# Designing a minibinder for a Chryseobacterium M23 domain protein

The target is a peptidase M23 domain-containing protein from an unclassified Chryseobacterium.

Its sequence, which may cover just one domain: MRNCFCDTHSSSNTLRKYYNPNHSLSISSKKSKVFSLSDGIVSKIIKNGNSNSIVIKSDSLFFIYSNIVNIPKKIIPQQLIKKNEIIGKGSFSNKNYSIEVQIYKGIELLPDITEYIKCSYYSK

The starting binder, 68 residues long: MKLPDTFTVEELAKFYKELREEFKKQNPGKKFSDIEIREALSEIDEEDAPPIEILINKFIEEIEKEIN

Folding the sequences together gives this model.
């Protein structure tokens, strides 16, 4: 059987996923690094104090990564991004690093995005 | 009247307010719901930029975090 990996954080047995009322996926890990889920292009960077959001366009989809800190210098608008490229670090709280992920198709927020990241569970 | 590619939530709030005011100037005497205005503004989106509605939703989310 062929396994695949999709991971916004370094691999961890403590990875947790939560859905909230806004259909965003909360991802928590002991590891700080955040990896892009897709090939794409950096569309927008939204600053809010010490917390940032990165919008990456991938074909017809917009991936929105929230609670990002320490964005690498090369991650700027219009930058081409490869799947698994580091795009920053999660925010640290309660002994874990965490981010939120949303995926839009047009103006519609996709209700279940676990298929984009569940590949990272199976090969361990 | 263009939103830069890197911006703060405060800049987004100001940009959205200015877009709504400009839309009303171009359509005097007409009454539009907030939904109709947002849909019309979404059609002006730049190449590779997300629809403005997505950015507005993100702004609302960030404001709501501050409240509770």
């Amino acid at each position: 059987m062929r396994n695949c990996f999709c991971d916004t954080h370094s691999s961890s047995n403590t990875l947790r996923k939560y859905y909230n009322p806004n259909h965003s996926l909360s991802i928590s890990s002991k590891k700080s690094k955040v990896f892009s889920l897709s090939d794409g292009i950096v569309s927008k960077i939204i600053k809010n104090g010490n917390s940032n959001s990165i919008v990456i366009k991938s074909d017809s989809l917009f991936f929105i990564y929230s609670n990002i800190v320490n964005i690498p210098k090369k991650i700027i608008p219009q930058q081409l991004i490869k799947k698994n490229e580091i795009i920053g670090k999660g925010s640290f709280s309660n002994k874990n690093y965490s981010i939120e992920v949303q995926i839009y198709k047009g103006i519609e927020l996709l209700p279940d995005i676990t298929e984009y990241i569940k590949c990272s569970y199976y090969s361990k | 009247m263009k939103l830069p590619d890197t911006f703060t939530v405060e800049e987004l709030a100001k940009f959205y307010k200015e877009l709504r005011e400009e839309f009303k100037k171009q359509n005097p005497g007409k009454k539009f719901s907030d939904i109709e205005i947002r849909e019309a503004l979404s059609e002006i989106d730049e190449e590779d930029a997300p629809p403005i509605e997505i950015l507005i939703n993100k702004f609302i989310e960030e404001i709501e975090k501050e409240i509770n």

The site is mostly strand. The target's stretch from Ser43 to Asn48 offers backbone hydrogen bonds and the charged Lys44, while its Val55, Phe62, Ile64, Tyr104 and loop residue Ile107 supply hydrophobic surface. The binder meets this site mainly with a short strand and its third helix.

All structures and binding outcomes here are computed, not measured. Each trial is compared with the baseline, the best design so far.

1. Does predicted binding go up, down or stay flat after binder Val9 to Leu? Up. In the first helix, valine touches target Asn48 and makes a backbone hydrogen bond with Lys47. Leucine loses that bond in this model but also reaches target Ile46, so extra hydrophobic contact may explain the gain. Binder Lys65 meanwhile trades a hydrogen bond with target Asn67 for a salt bridge with Glu100. Leu9 joins the baseline.

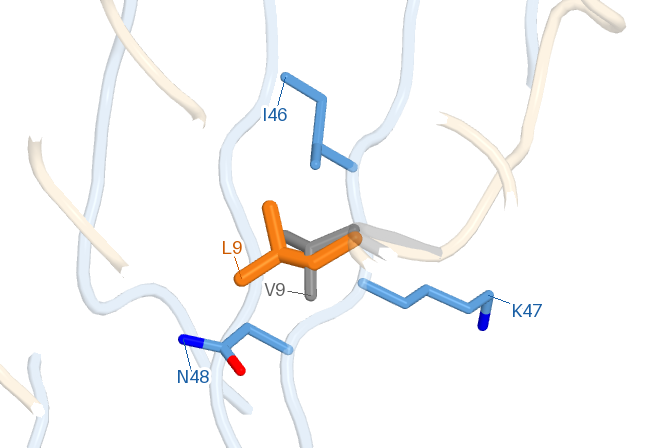
Val9 to Leu beside target Ile46, Lys47 and Asn48, with the old side chain gray, the new one orange and target residues blue. These views use one predicted model apiece and draw its polar contacts as dashes; only those that persist from model to model count as bonds in the text.

2. Would binder Leu9 to Glu and Pro50 to Thr be worth keeping? No, predicted binding falls sharply. Leu9 rests against target Ile46 and Asn48, and Pro50, in the third helix, against target Lys44, Val55 and Phe62. The variant cannot be placed reliably. Added polarity may spoil either patch.

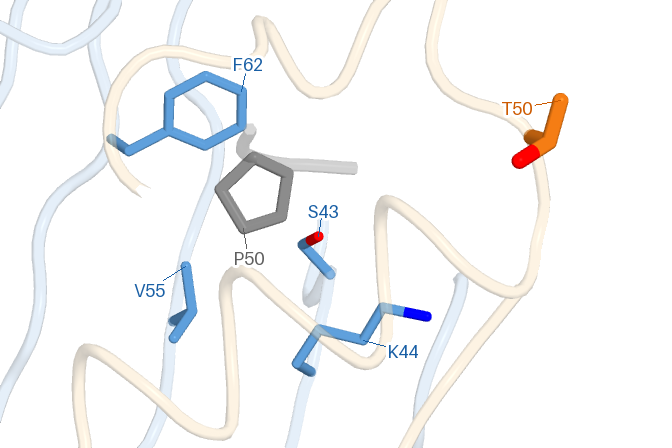
Pro50 to Thr, overlaid on the baseline pose near target Lys44, Val55 and Phe62.

3. Is the binder with Glu61 to Asp and Lys65 to Ala predicted to be better? No, far worse. These third-helix residues make a hydrogen bond with target Gln102 and a salt bridge with target Glu100, respectively. Aspartate may fall short, and alanine cannot form a salt bridge, but there is no dependable model of the new contacts.

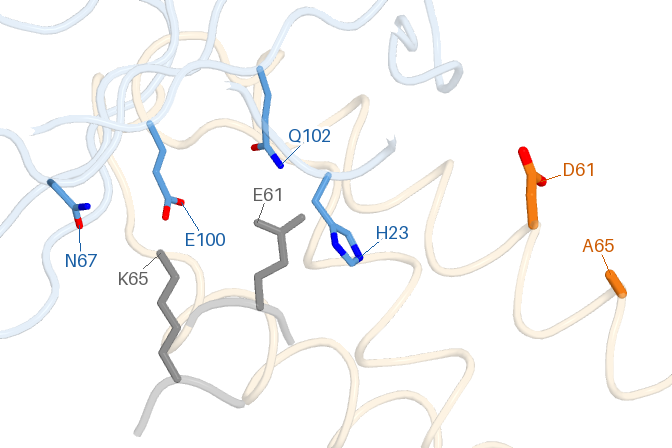
Glu61 to Asp and Lys65 to Ala, overlaid on the baseline pose near target Glu100 and Gln102.

4. Which way does predicted binding move with binder Thr8 to Ile and Glu61 to Ile? Far down. Thr8, on the strand, only grazes target Lys47, while Glu61 hydrogen-bonds to target Gln102. An isoleucine side chain cannot make that bond, though with two substitutions and an uncertain placement the cause stays open.

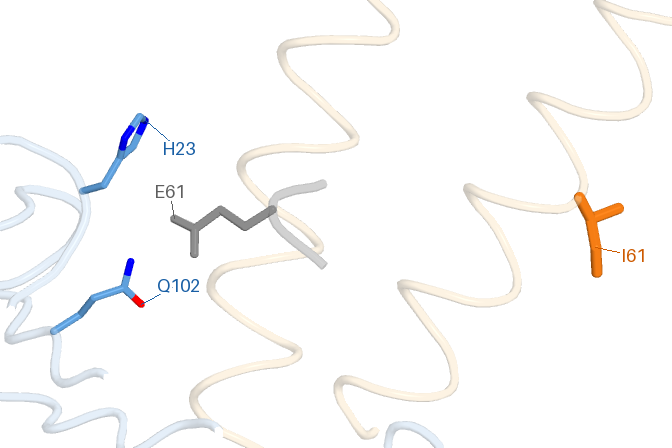
Glu61 to Ile, overlaid on the baseline pose near target His23 and Gln102.

5. Is binder Asp5 to Asn worth adopting? No, predicted binding drops steeply. This loop aspartate forms a salt bridge with target Lys44, a backbone hydrogen bond with Ile45 and a contact with Pro77. The variant finds no convincing position. Asparagine is similar in size but neutral, which suggests that the charge matters.

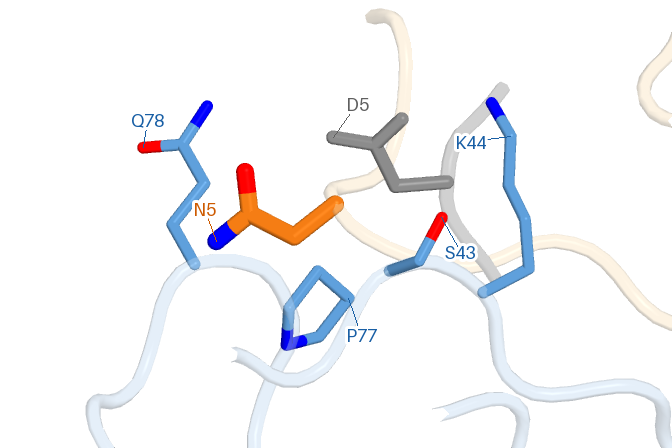
Asp5 to Asn, overlaid on the baseline pose near target Lys44 and Pro77.

6. Is Ala49 to Lys predicted to make a better binder? No, a much worse one. This third-helix alanine just brushes target Ser43, Lys44 and Phe62. Lysine's contacts are uncertain, but it could crowd that space or repel target Lys44.

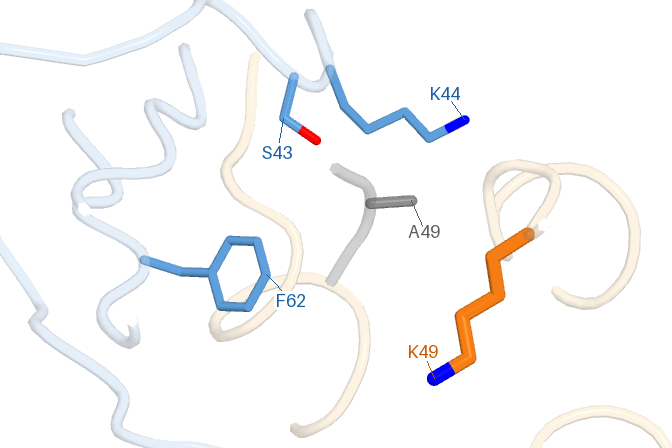
Ala49 to Lys, overlaid on the baseline pose near target Ser43, Lys44 and Phe62.

7. Is predicted binding up, down or flat after binder Ala49 to Leu? Far down. Again the variant has no trustworthy placement. Since an uncharged replacement also fails, bulk near target Ser43, Lys44 and Phe62 is the likelier shared problem. A residue with little contact may still have little room.

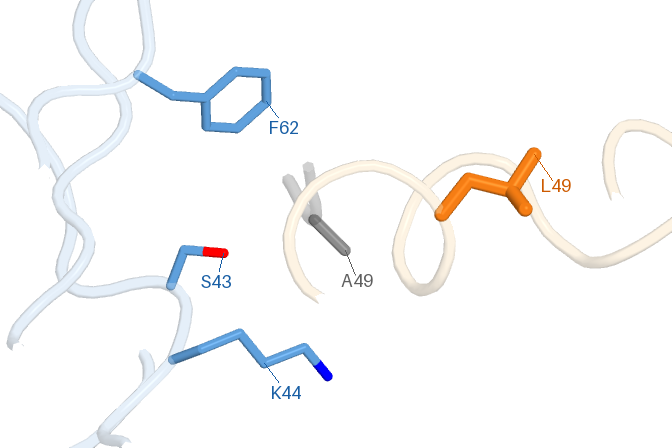
Ala49 to Leu, overlaid on the baseline pose near target Ser43, Lys44 and Phe62.

8. Would binder Asp5 to Ile and Asn57 to His earn a place? No, predicted binding declines greatly. Asn57, in the third helix, scarcely meets target Tyr104, and position 5 loses the charge that pairs with target Lys44. That loss fits trial 5, although the new arrangement is unresolved and histidine may contribute.

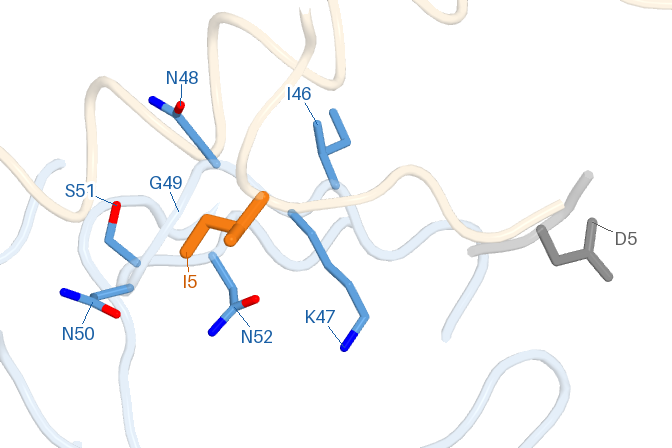
Asp5 to Ile, overlaid on the baseline pose with target Ile46 through Asn52 drawn.

9. Is the binder with Asp5 to Arg and Ala49 to Ile expected to do better? No, far worse. Arginine reverses the charge facing target Lys44, and isoleucine adds bulk where alanine skims target Ser43, Lys44 and Phe62. Either could explain why no reliable complex emerges.

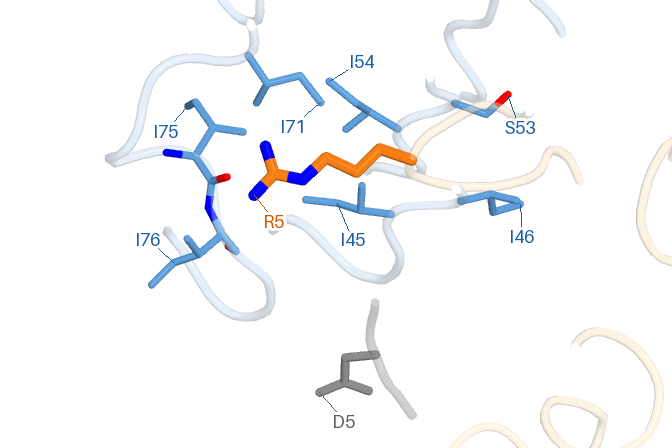
Asp5 to Arg, overlaid on the baseline pose with target residues including Ile45, Ile46 and Ile76.

10. Where does predicted binding go after binder Glu18 to Lys and Pro50 to Glu? Up. Position 18, in the first helix, has no lasting target contact either way. Glu50 keeps proline's contact with target Phe62 but gives up Lys44 and Val55. The binder shifts: its Asp5 and Pro51 now lean on target Lys44, and its Asp48 takes over Glu46's salt bridge to that lysine while losing a hydrogen bond to target Ser43. This rearrangement may underlie the gain. Both substitutions enter the baseline.

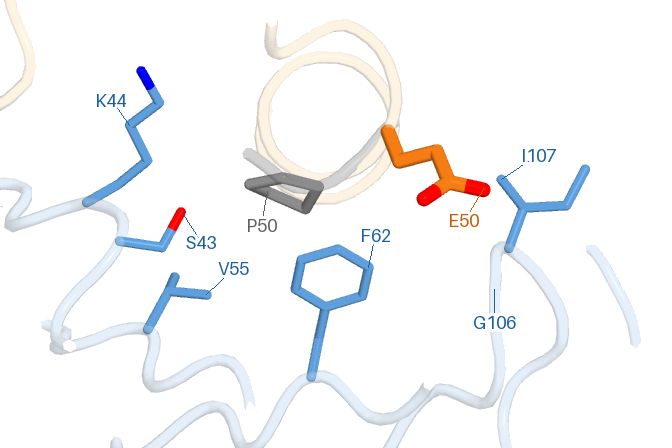
Pro50 to Glu among target Lys44, Val55, Phe62, Gly106 and Ile107.

11. Are binder Lys18 to Glu and Glu36 to Thr worth keeping? Not especially; predicted binding barely changes. Neither position 18 nor position 36, in the second helix, holds the target before or after. Binder Leu55 replaces Phe59 against target Ile46, and binder Lys58 loses its hydrogen bond to target Ser66. The result hints that Glu50 drives the previous gain, though Thr36 clouds the comparison. The baseline stays.

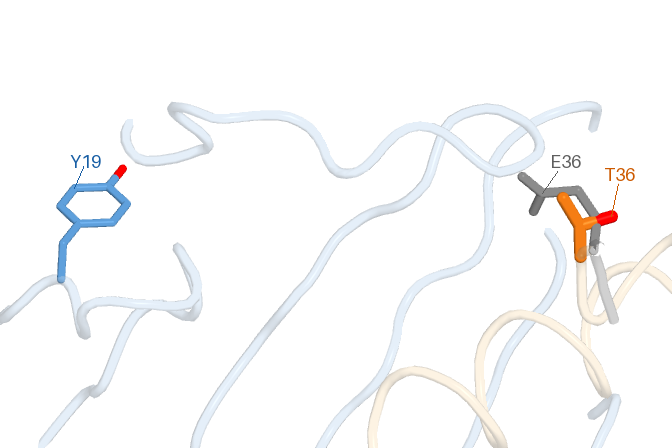
Glu36 to Thr, shown with target Tyr19.

12. Do Glu50 to Lys and Phe59 to His give a better predicted binder? No, a worse one. Position 50 still touches target Phe62, but histidine nearly loses the contact that Phe59, in the third helix, makes with target Ile46. Reduced hydrophobic packing is a plausible cause, as is the charge reversal.

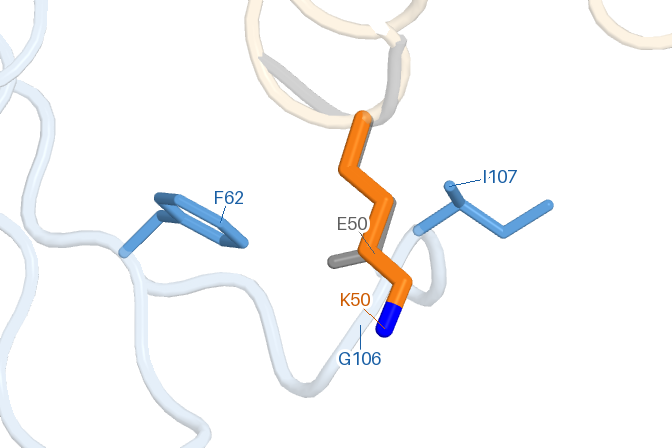
Glu50 to Lys beside target Phe62, Gly106 and Ile107.

13. Does predicted binding rise, fall or hold after binder Glu53 to Leu and Glu66 to Leu? It rises. Both sit in the third helix, where position 66 makes no steady contact in either form. Position 53 meets target Ile107 before and after, and leucine probably suits that nonpolar partner better. Binder Glu50 also gains contact with target Gly106, while Asp5 packs less against target Lys44. Both leucines join the baseline.

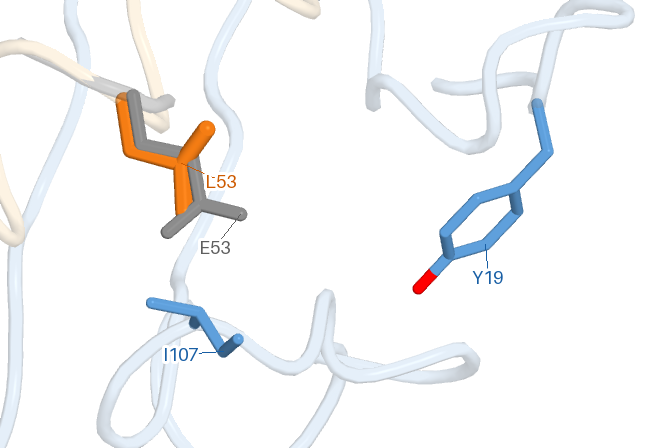
Glu53 to Leu, shown with target Tyr19 and Ile107.

14. Would binder Pro51 to Val be worth adopting? Not especially; predicted binding is about level. At this third-helix position, valine keeps proline's contacts with target Lys44 and Phe62 and adds Val55. Losses elsewhere, including binder Leu12 against target Ile46, may offset that. Proline stays.

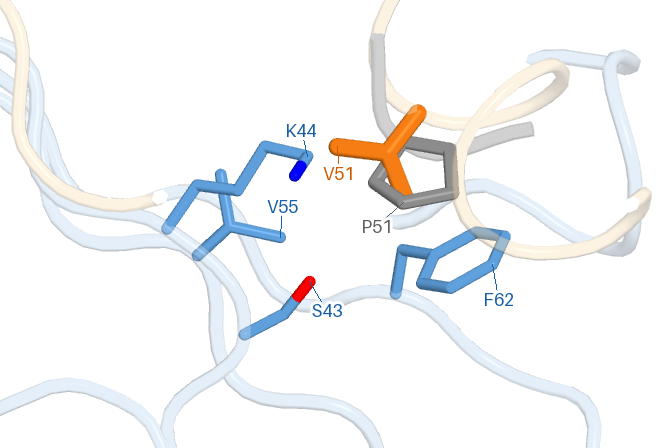
Pro51 to Val beside target Lys44, Val55 and Phe62.

15. Is the binder with Glu50 to Phe and Lys58 to His predicted to be better? No, worse. Phenylalanine meets the same target residues as glutamate: Phe62, Gly106 and Ile107. Further along the third helix, histidine keeps lysine's hydrogen bonds to target Ser66 and Gln102 but loses contact with Ile64. Lysine's long carbon chain may matter, though either substitution could be responsible.

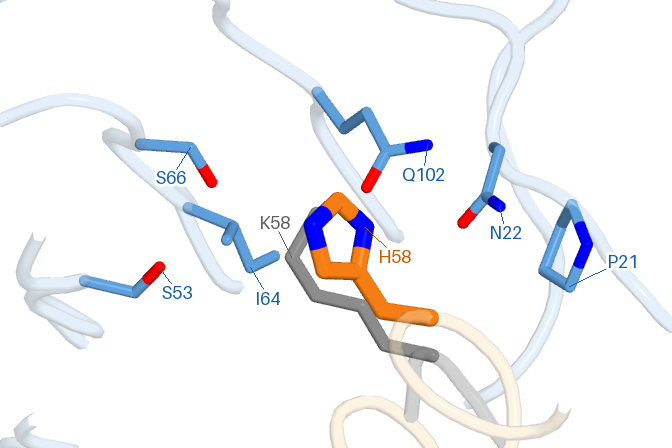
Lys58 to His near target Ile64, Ser66 and Gln102.

16. Is predicted binding up, down or flat after binder Leu53 to Glu? Down. Both side chains touch target Ile107, but with glutamate, binder Glu50 slips off target Gly106 and Asp48 packs less against target Lys44, despite some new contacts elsewhere. Because Leu66 remains, this reversal isolates a benefit from Leu53, probably its hydrophobic match to Ile107. The baseline keeps leucine.

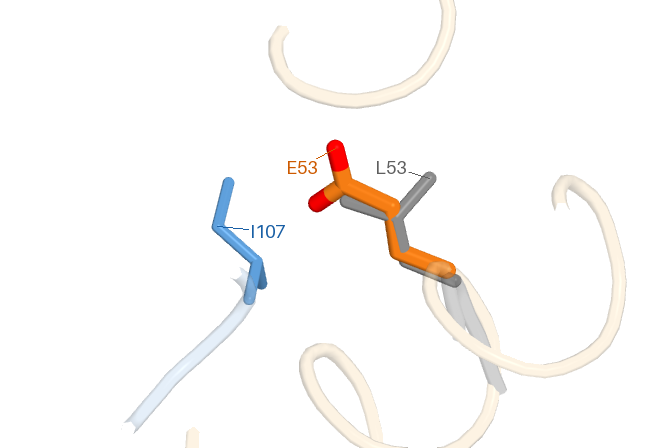
Leu53 to Glu beside target Ile107.

The best design comes from trial 13 and carries Val9 to Leu, Glu18 to Lys, Pro50 to Glu, Glu53 to Leu and Glu66 to Leu. It is predicted to bind far better than the start, with a confidently modelled interface.

Its sequence: MKLPDTFTLEELAKFYKKLREEFKKQNPGKKFSDIEIREALSEIDEEDAEPILILINKFIEEIEKLIN

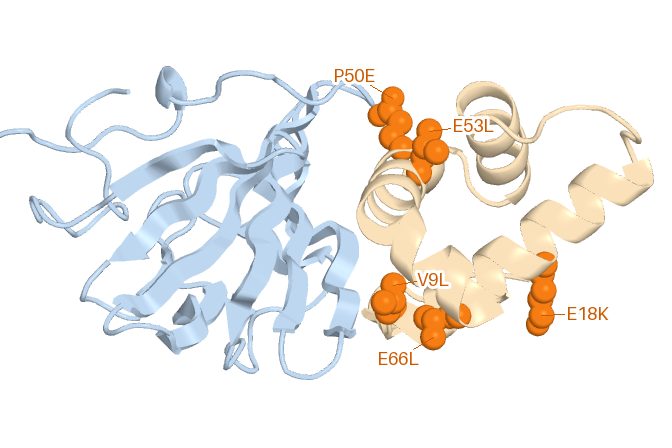
The final complex, with the target pale blue, the binder pale orange and side chains that differ from the start as orange spheres.

The predictions favor a binder that pairs its backbone with target Ile45 and Lys47, here through Asp5, Phe7 and Leu9, and offers target Lys44 acidic partners at positions 5 and 48. They favor leucine at binder positions 9 and 53, the latter facing target Ile107. In the final model, binder Phe7, Leu12 and Phe59 cover target Ile46, while Pro51, Ile54 and Leu55 cover the hydrophobic patch around target Phe62. Valine serves about equally at 51. Binder Glu50 and Lys58, which hydrogen-bonds to target Ser66 and Gln102, also look preferred, though only from paired substitutions.

The predictions most clearly disfavor removing the binder's negative charge at position 5 or enlarging Ala49. With less certainty, they also argue against a charge at position 9, histidine in place of Phe59, and replacing Glu61.